A tryptophan, seated beside a phenylalanine on a helix, is the most distinctive residue of this site on the Immunity protein 35 domain-containing protein from Bifidobacterium. The binder is a nanobody, and the target sequence may be one domain of the full protein. Every structure and outcome here is computed, and none comes from a binding measurement.

Target: MDIHEAIKLAEQVYPNMGVFGAAQNDVAWIFGLDFKTAENHPSEVGLPQIAVDKQDGSIHQLTPGTDAFWHYMTPDTEEVPLSSL

Starting nanobody: DVQLVESGGGLVQPGGSLRLSCAYSGSIDRVNRVDWYRQAPGKERELVAGIEIDDDTGADSTNYADSVKGRFTISRDSAKNTVYLQMNSLKPEDTAVYYCNAPILSRRFWRNYWGQGTQVTVSS

In silico complex, binder last:
């Protein structure tokens, strides 16, 4: 799936959030999510970072120390500039 | 950026011991957790042990995969920016490439930094 389809899937699961950061590798699209409203959160820790599996579109939260984090956060992960979207 | 370099791998007989080292450098103040993973041929990469570093209290937290509990010990030397994996009572099923890993939060985005890996072979 392409990045736009992956963003739509992420926004369906997190409808009050938008993508503020993106990366990819061979297995997944990686998104950092933040709230769309003017309401601010006091901590940047705990904001969702997710993987969208490129094969089946499944969504996984990426928390350090979990199996999903090691699986999807591969060494060849590279940033995707959002300015081009 | 953080760089991680593993060392201490090698060939050892069953029942033997090895001590792996993971030296990290660069933005070391951001390193709050170091994990050891391993990948055997034809298998998925798996967590072996992790250490959450707490320099304020000195009370680091550790966790282990069930398959290595009681045989492997993770520790650190904060003066050297180095995490160790002491591997005792080694078995053939411990044969793998061992990787150290540090997740770093930068600009509200987790990034995953990996070493190059070190081969551990347990064979008679």
């Amino acid at each position: 799936m392409d990045i736009h389809e992956a963003i739509k899937l992420a926004e369906q699961v997190y409808p009050n959030m938008g993508v503020f950061g993106a990366a990819q590798n061979d297995v997944a699209w990686i998104f950092g999510l933040d709230f769309k409203t003017a309401e601010n959160h006091p901590s940047e820790v705990g904001l969702p970072q997710i993987a969208v599996d490129k094969q089946d579109g499944s969504i996984h939260q990426l928390t350090p120390g979990t199996d999903a984090f090691w699986h999807y956060m591969t060494p060849d992960t590279e940033e995707v500039p959002l300015s081009s979207l | 950026d953080v760089q991680l370099v593993e060392s201490g791998g090698g060939l050892v007989q069953p029942g033997g011991s090895l001590r792996l080292s993971c030296a990290y450098s660069g933005s070391i103040d951001r390193v709050n957790r170091v994990d050891w993973y391993r990948q055997a041929p034809g298998k998925e990469r798996e967590l072996v042990a992790g250490i959450e570093i707490d320099d304020d209290t000195g009370a680091d937290s550790t966790n282990y995969a069930d398959s290595v509990k009681g045989r492997f010990t993770i520790s650190r030397d904060s003066a050297k920016n180095t995490v160790y994996l002491q591997m005792n009572s080694l078995k053939p099923e411990d044969t793998a490439v061992y990787y150290c890993n540090a997740p770093i939060l930068s600009r509200r985005f987790w990034r995953n930094y990996w070493g190059q890996g070190t081969q551990v072979t347990v064979s008679s």

Numbering is sequential along each chain, not by an antibody scheme. The aromatic pair is the target's F69 and W70, and the site extends over neighbouring strands and loops. Substitutions are always in the nanobody, and the residues they contact belong to the target. Each step is made on the running best, initially the starting design, and compared with it.

## Step 1: P103L and N112H

In CDR3, P103 rests on the target's P64 and F69, while N112 touches F69 and M73 and hydrogen-bonds to the M73 backbone. What do leucine and histidine do in their places?

Prediction: The variant is far superior by the score and becomes the running best. L103 lies against F69. H112 hydrogen-bonds to the backbone of M73 and T74 and rests on T74 and P75, and the nanobody's framework W114 gains a hydrogen bond to the P75 backbone. A firmer hold on this loop may explain the gain, though neither substitution can be credited alone.

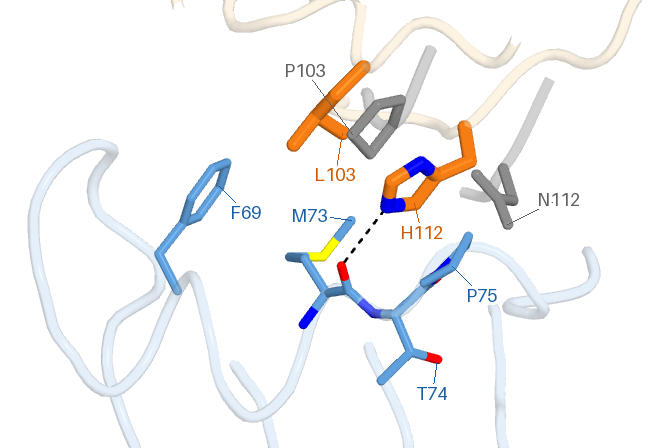
P103L and N112H near target F69, M73, T74 and P75, with the old binder laid onto the new pose, old side chains gray, new ones orange and target residues blue. Only one of the repeated predictions is pictured each time, with dashes for its possible hydrogen bonds; some don't hold up in repeat predictions, and the text doesn't count them.

## Step 2: N32Y and R108N

N32, in CDR1, touches the target's F69. R108, in CDR3, lies along F20 and L47 and forms a salt bridge with D34. How do tyrosine and asparagine compare?

Prediction: Predicted binding is about unchanged, so the running best stays. Y32 spreads over P64, F69 and W70 and hydrogen-bonds to the G65 backbone, while N108 keeps only L47. Gain and loss may cancel, or both may matter little.

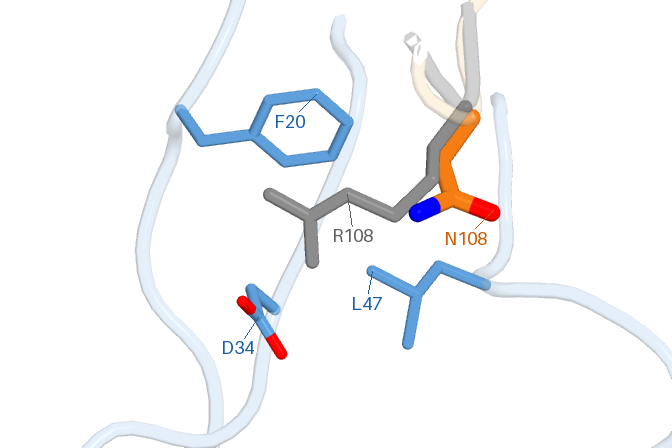
R108N with target F20, D34 and L47.

## Step 3: N32I and R111G

N32 meets the target's F69, and R111, in CDR3, forms a salt bridge with E79. What follows from isoleucine at 32 and no side chain at 111?

Prediction: The score hardly moves, and neither substitution is kept. I32 still meets F69, and G111 only grazes M73. The nanobody's L103 adds W70, and its H112 adds M73. The salt bridge appears dispensable here, perhaps because water competes for surface charges or the added contacts compensate.

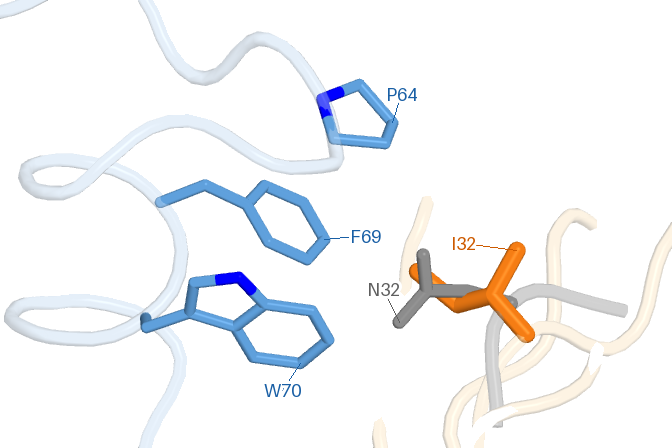
N32I with target P64, F69 and W70.

## Step 4: N101D and L103Y

N101, in CDR3, just brushes the target's P75, and L103 sits against F69. How does the interface take an acid and an aromatic ring?

Prediction: This design is predicted to bind much worse and is set aside. D101 remains marginal, while Y103 touches F69 and W70 and hydrogen-bonds to the M73 backbone. The nanobody's N32 gains P64, but its W114 loses the bond to P75. The larger ring may shift the fit, although the new charge could also contribute.

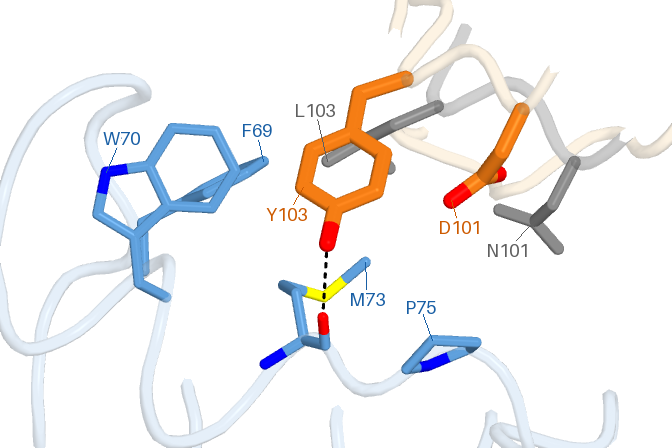
L103Y and N101D with target F69, W70, M73 and P75.

## Step 5: R33V and H112L

R33, in CDR1, leans on the target's W70, and H112 holds the M73 to P75 loop. What happens when both become aliphatic?

Prediction: Predicted binding is greatly reduced, and the pair is dropped. V33 still reaches W70, but L112 only skims the loop, and the nanobody's F109 loses F20 and A23. Leucine's side chain cannot form histidine's hydrogen bonds, a plausible cause, though valine's share is unknown.

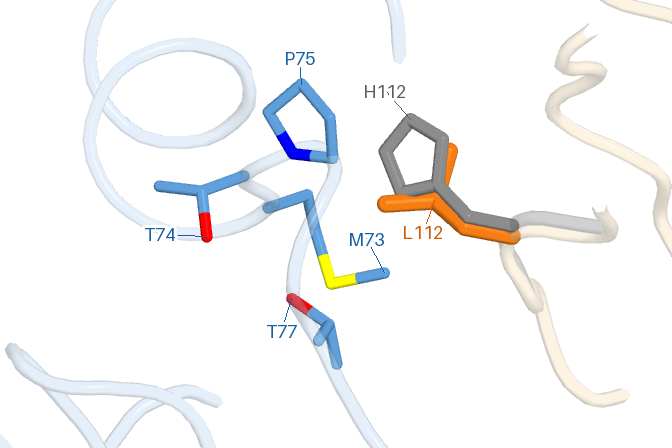
H112L with target M73, T74, P75 and T77.

## Step 6: L103V and H112K

L103 contacts the target's F69, and H112 bonds to the backbone of M73 and T74. Can valine and lysine do these jobs?

Prediction: The variant is far inferior by the score and is discarded. Its position on the target is too uncertain to read contacts from. Valine has less reach than leucine and lysine lacks a rigid ring, so either could loosen the fit.

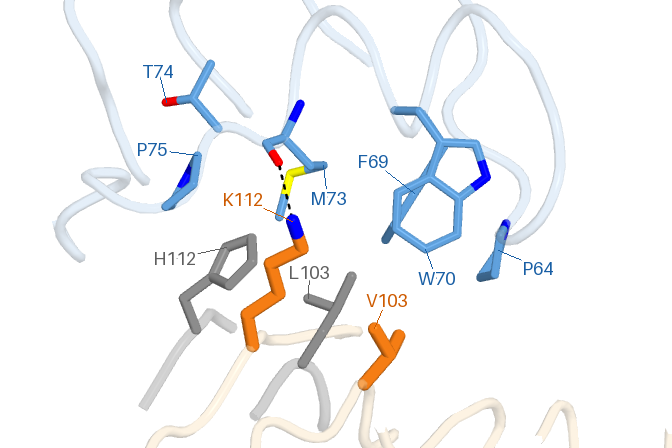
H112K and L103V with target P64, F69, W70, M73, T74 and P75.

## Step 7: R108F and F109T

R108 touches the target's F20, L47 and D34. Its CDR3 neighbour F109 nestles among the strand residues F20 to A23, F31, G32 and Q49. What if the phenyl ring moves back one position, with threonine in its place?

Prediction: Predicted binding falls steeply, and the running best stands. No reliable binding arrangement emerges. The target's glycines and alanines probably leave room for a broad, flat ring at 109, a space threonine cannot fill, but F108 may share the blame.

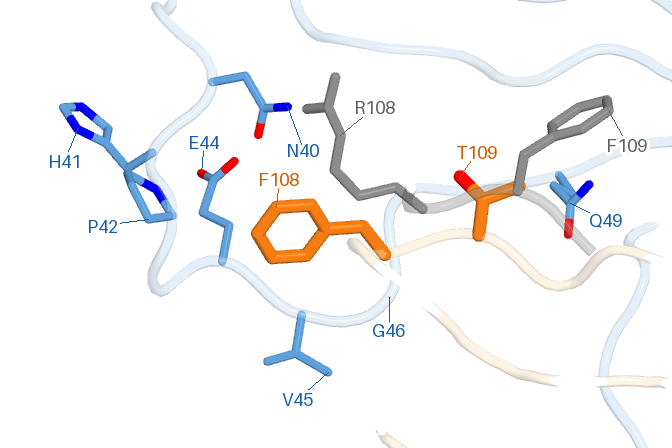
F109T and R108F with target N40, H41, P42, E44, V45, G46 and Q49.

## Step 8: L103A and H112F

L103 rests on the target's F69, and H112 both touches and hydrogen-bonds to the M73 to P75 loop. How do alanine and phenylalanine fare?

Prediction: The design is predicted to bind far worse and is not kept. A103 has no lasting contact. F112 covers M73, T74 and P75 without hydrogen bonds. Lost nonpolar contact at one position and lost polar bonding at the other probably add up.

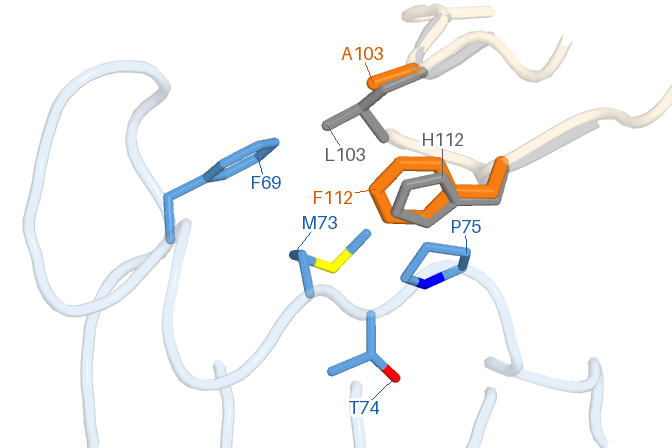
H112F and L103A with target F69, M73, T74 and P75.

## Step 9: R111Y and H112T

R111 pairs with the target's E79, and H112 bonds to the M73 and T74 backbone. What do two hydroxyl-bearing side chains offer?

Prediction: The result is inferior by the score, so the running best holds. Y111 lies against E79. T112 touches P75 and bonds to the backbone of P75 and T77. The nanobody's N101 now touches and bonds to P75, and its E52 reaches W70. The hold has moved along the loop, and these additions apparently fail to replace the original contacts.

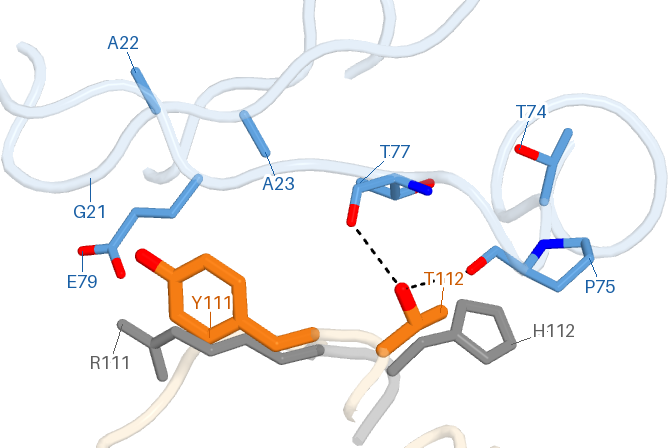
H112T and R111Y with target G21, A22, A23, T74, P75, T77 and E79.

## Step 10: R33Y and N101I

R33 lies against the target's W70, while N101 has only a glancing contact with P75. What comes of tyrosine and isoleucine here?

Prediction: Predicted binding is sharply reduced, and both substitutions are left behind. The nanobody cannot be placed with confidence, so contacts offer no explanation. Both positions lie near the base of their loops, whose shapes might be disturbed.

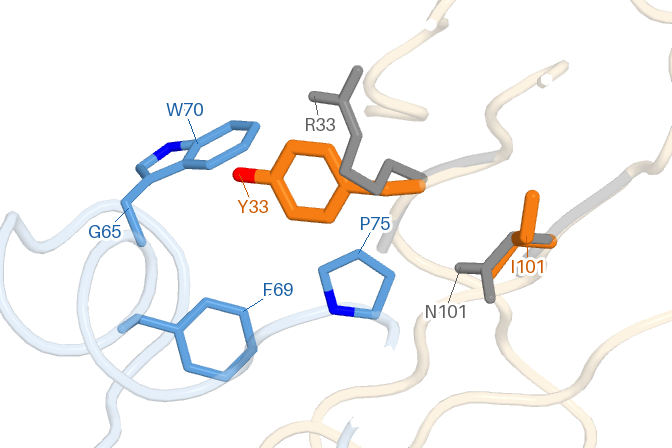
R33Y and N101I with target G65, F69, W70 and P75, the variant laid onto the earlier design's pose.

## Step 11: F109N and H112I

F109 covers the target's strands around G21 and G32, and H112 bonds to the loop backbone. What if the first turns polar and the second nonpolar?

Prediction: By the score this pair is far inferior, and it is dropped. The modelled complex is unreliable. Asparagine offers little nonpolar surface and isoleucine has no side-chain hydrogen bonding, so both attachments may weaken together.

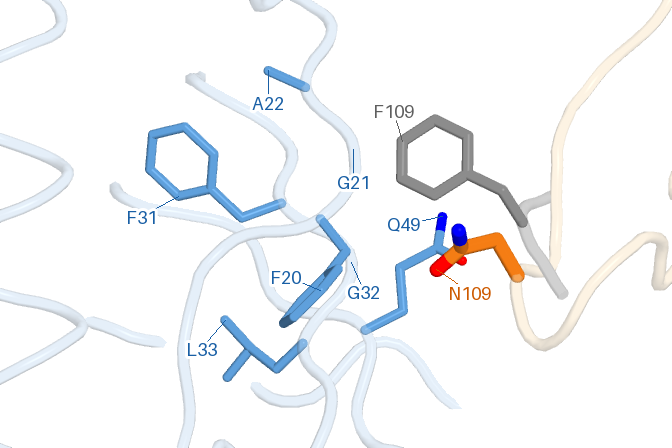
F109N with target F20, G21, A22, F31, G32, L33 and Q49.

## Step 12: N101R and R108P

N101 lies at the fringe of the target's P75, and R108 contacts F20, L47 and D34. How does CDR3 respond to arginine at 101 and proline at 108?

Prediction: The variant is predicted to bind much worse and is not carried forward. No dependable pose is found. Proline could constrain the backbone just before the nanobody's F109, or arginine could crowd the loop's base, but both ideas are conjecture.

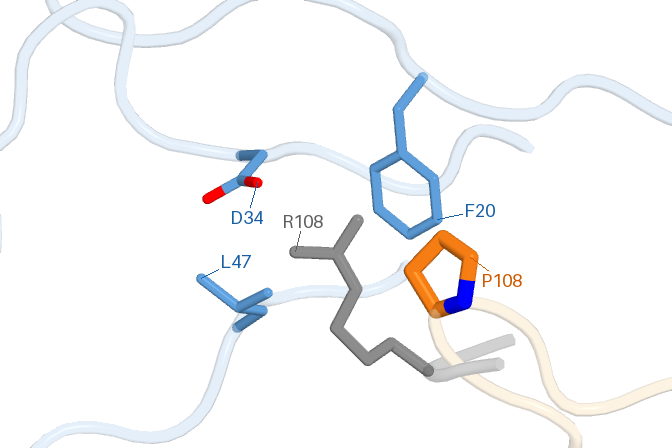
R108P with target F20, D34 and L47, the variant laid onto the earlier design's pose.

## Step 13: N32G and R108L

N32 touches the target's F69, and R108 combines contact at F20 and L47 with a salt bridge to D34. What is the effect of glycine and leucine?

Prediction: Predicted binding is reduced, leaving the running best in place. G32 loses F69 and scarcely reaches W70, though the nanobody's E52 gains W70. L108 keeps F20 and L47 without the salt bridge. Since step 2 loses that bridge at no net cost, the missing side chain at 32 is a reasonable suspect.

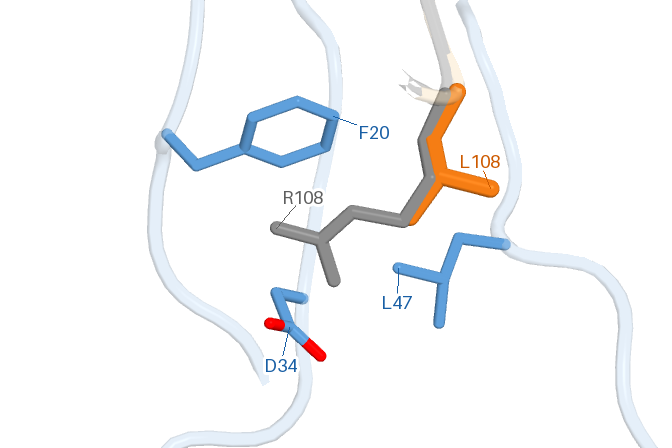
R108L with target F20, D34 and L47.

## Step 14: L103T and F109Y

L103 meets the target's F69, and F109 fits against the strands. What does a hydroxyl at each position bring?

Prediction: The design is far inferior by the score and is set aside. Its pose is too doubtful to interpret. Tyrosine's hydroxyl may find no room among the strands, or the shorter, more polar threonine may suit F69 poorly.

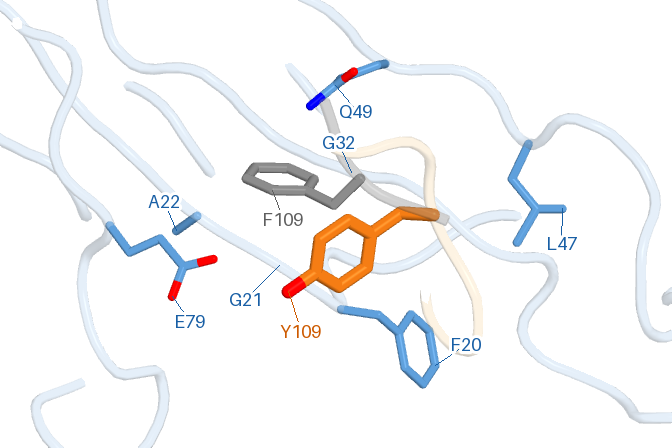
F109Y with target F20, G21, A22, G32, L47, Q49 and E79.

## Step 15: N101D and L103I

N101 only grazes the target's P75, and L103 contacts F69. How does aspartate at 101 fare alongside isoleucine at 103?

Prediction: Predicted binding is essentially unchanged, and the running best remains. D101 stays peripheral, I103 keeps F69, and the nanobody's H112 adds M73. This variant differs from step 4 only at 103, which points to tyrosine as the source of that loss. An aliphatic side chain of leucine's size seems to fit.

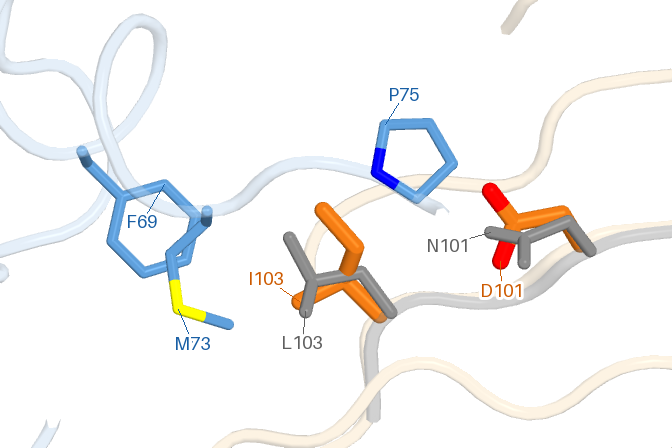
L103I and N101D with target F69, M73 and P75.

## Step 16: R107I and W110V

In CDR3, R107 hardly reaches the target's F20. W110 spans Q49, P64 and F69, with a backbone hydrogen bond to Q49. What do isoleucine and valine make of these positions?

Prediction: A large drop in predicted binding leaves the running best as it is. The nanobody has no trustworthy placement. Valine is probably too small to bridge strand and helix as tryptophan does, although I107 is not tested separately.

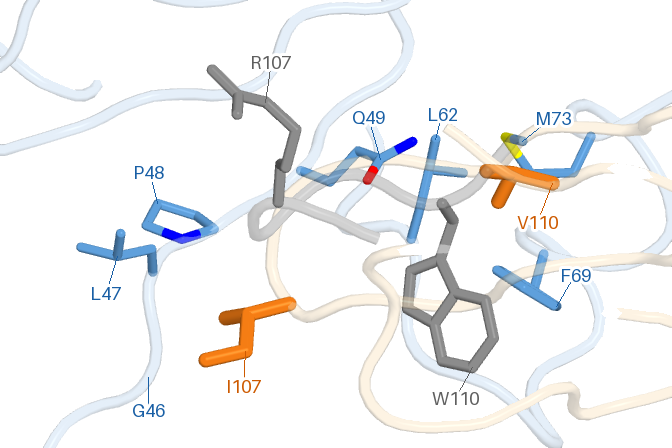
W110V and R107I with target G46, L47, P48, Q49, L62, F69 and M73, the variant laid onto the earlier design's pose.

## Step 17: N32L and R108N

N32 contacts the target's F69, while R108 contacts F20 and L47 and pairs with D34. What results from leucine at 32 with asparagine at 108?

Prediction: This variant is predicted to bind better and becomes the running best. L32 covers P64, F69 and W70, N108 keeps F20 and L47, and the nanobody's L103 gains W70. Step 2 differs only in having tyrosine at 32, so leucine accounts for the advantage over it. Both reach the same patch, but leucine's compact, nonpolar shape may fit more comfortably.

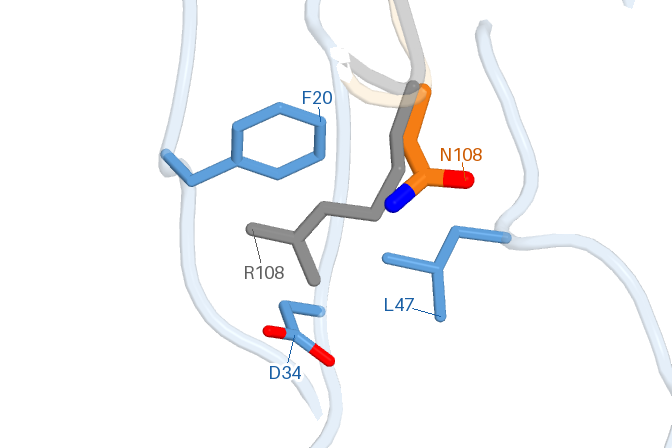
R108N with target F20, D34 and L47.

## Step 18: L32Q and H112F

L32 covers the target's P64, F69 and W70. H112 bonds to the M73 backbone and rests on T74 and P75. How do glutamine and phenylalanine compare?

Prediction: They are inferior by the score and are not adopted. Q32 retains only P64, and F112 touches the loop without a hydrogen bond. The nanobody's N108 trades L47 for P42 and a bond to the G46 backbone, and its F109 loses F20. The loss is milder than in step 8, hinting that alanine at 103 adds to the damage there, though the designs also differ elsewhere.

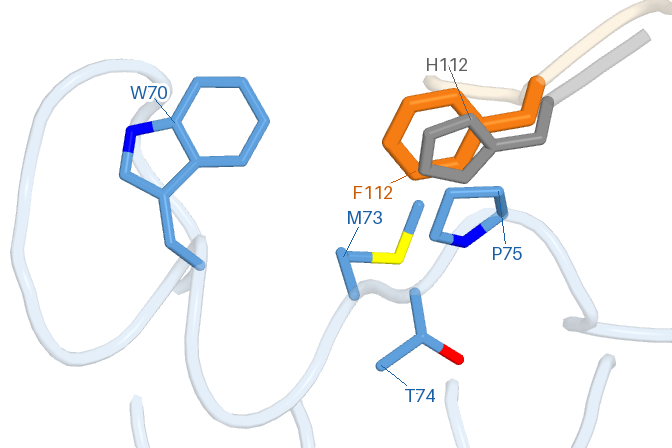
H112F with target W70, M73, T74 and P75.

## Step 19: N108M and F109H

N108 touches the target's F20 and L47, and F109 lies against F20 to A23, I30 to G32 and Q49. What happens with methionine and histidine?

Prediction: Predicted binding is greatly reduced, and the running best is retained. M108 keeps only L47. H109 keeps G32 and Q49 and bonds to the target's L33 backbone. The nanobody's H112 gains M73, but its L32 loses P64, R33 loses W70 and W110 no longer rests on Q49. The smaller, polar ring probably seats poorly and unsettles the wider interface, though methionine may contribute.

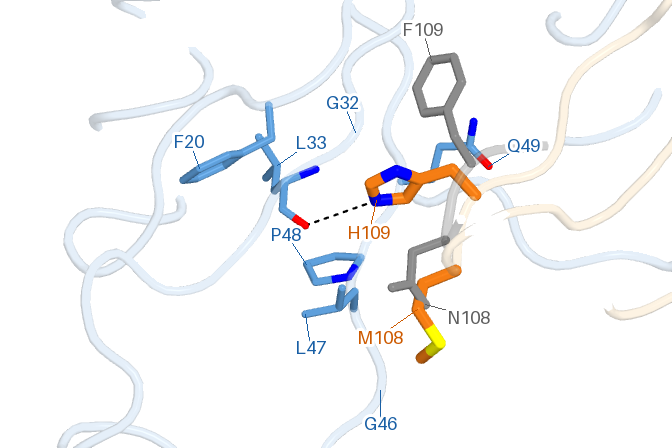
F109H and N108M with target F20, G32, L33, G46, L47, P48 and Q49.

## The overall best

The best design comes from step 17 and carries N32L, P103L, R108N and N112H. It is predicted to bind far better than the start, with moderate confidence in the modelled interface.

Final nanobody: DVQLVESGGGLVQPGGSLRLSCAYSGSIDRVLRVDWYRQAPGKERELVAGIEIDDDTGADSTNYADSVKGRFTISRDSAKNTVYLQMNSLKPEDTAVYYCNALILSRNFWRHYWGQGTQVTVSS

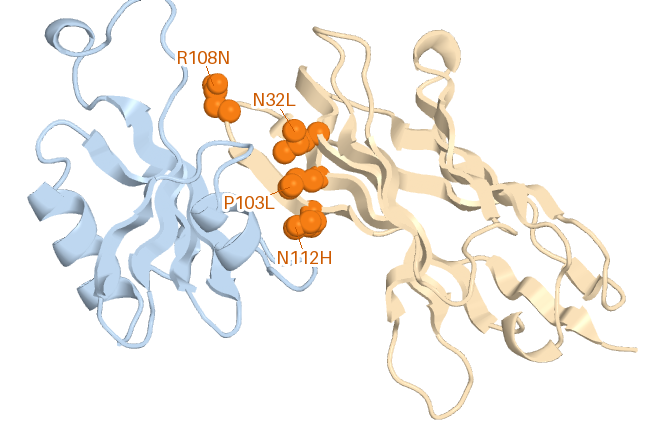
The whole final complex, target pale blue and binder pale orange, with side chains that differ from the start as orange spheres.

## What this target wants

Because substitutions come in pairs, most preferences are inferences. Against the target's strands, the predictions favor phenylalanine at nanobody position 109, with W110 linking the target's Q49 to P64 and F69. Every variant that replaces either ring fares much worse.

At the target's F69 and W70, they favor medium-sized aliphatic side chains: leucine at 32, and leucine or isoleucine at 103, with the nanobody's R33 and E52 alongside W70. Along the target's M73 to P75 loop, they favor histidine at 112, whose ring offers both surface contact and hydrogen bonding to the backbone, supported by the nanobody's W114.

The salt bridges from nanobody positions 108 and 111 appear optional, and position 101 tolerates aspartate. The predictions argue against smaller or more polar side chains at 109, valine at 110, small residues or tyrosine at 103, glycine or glutamine at 32, and any of the tested replacements for histidine at 112.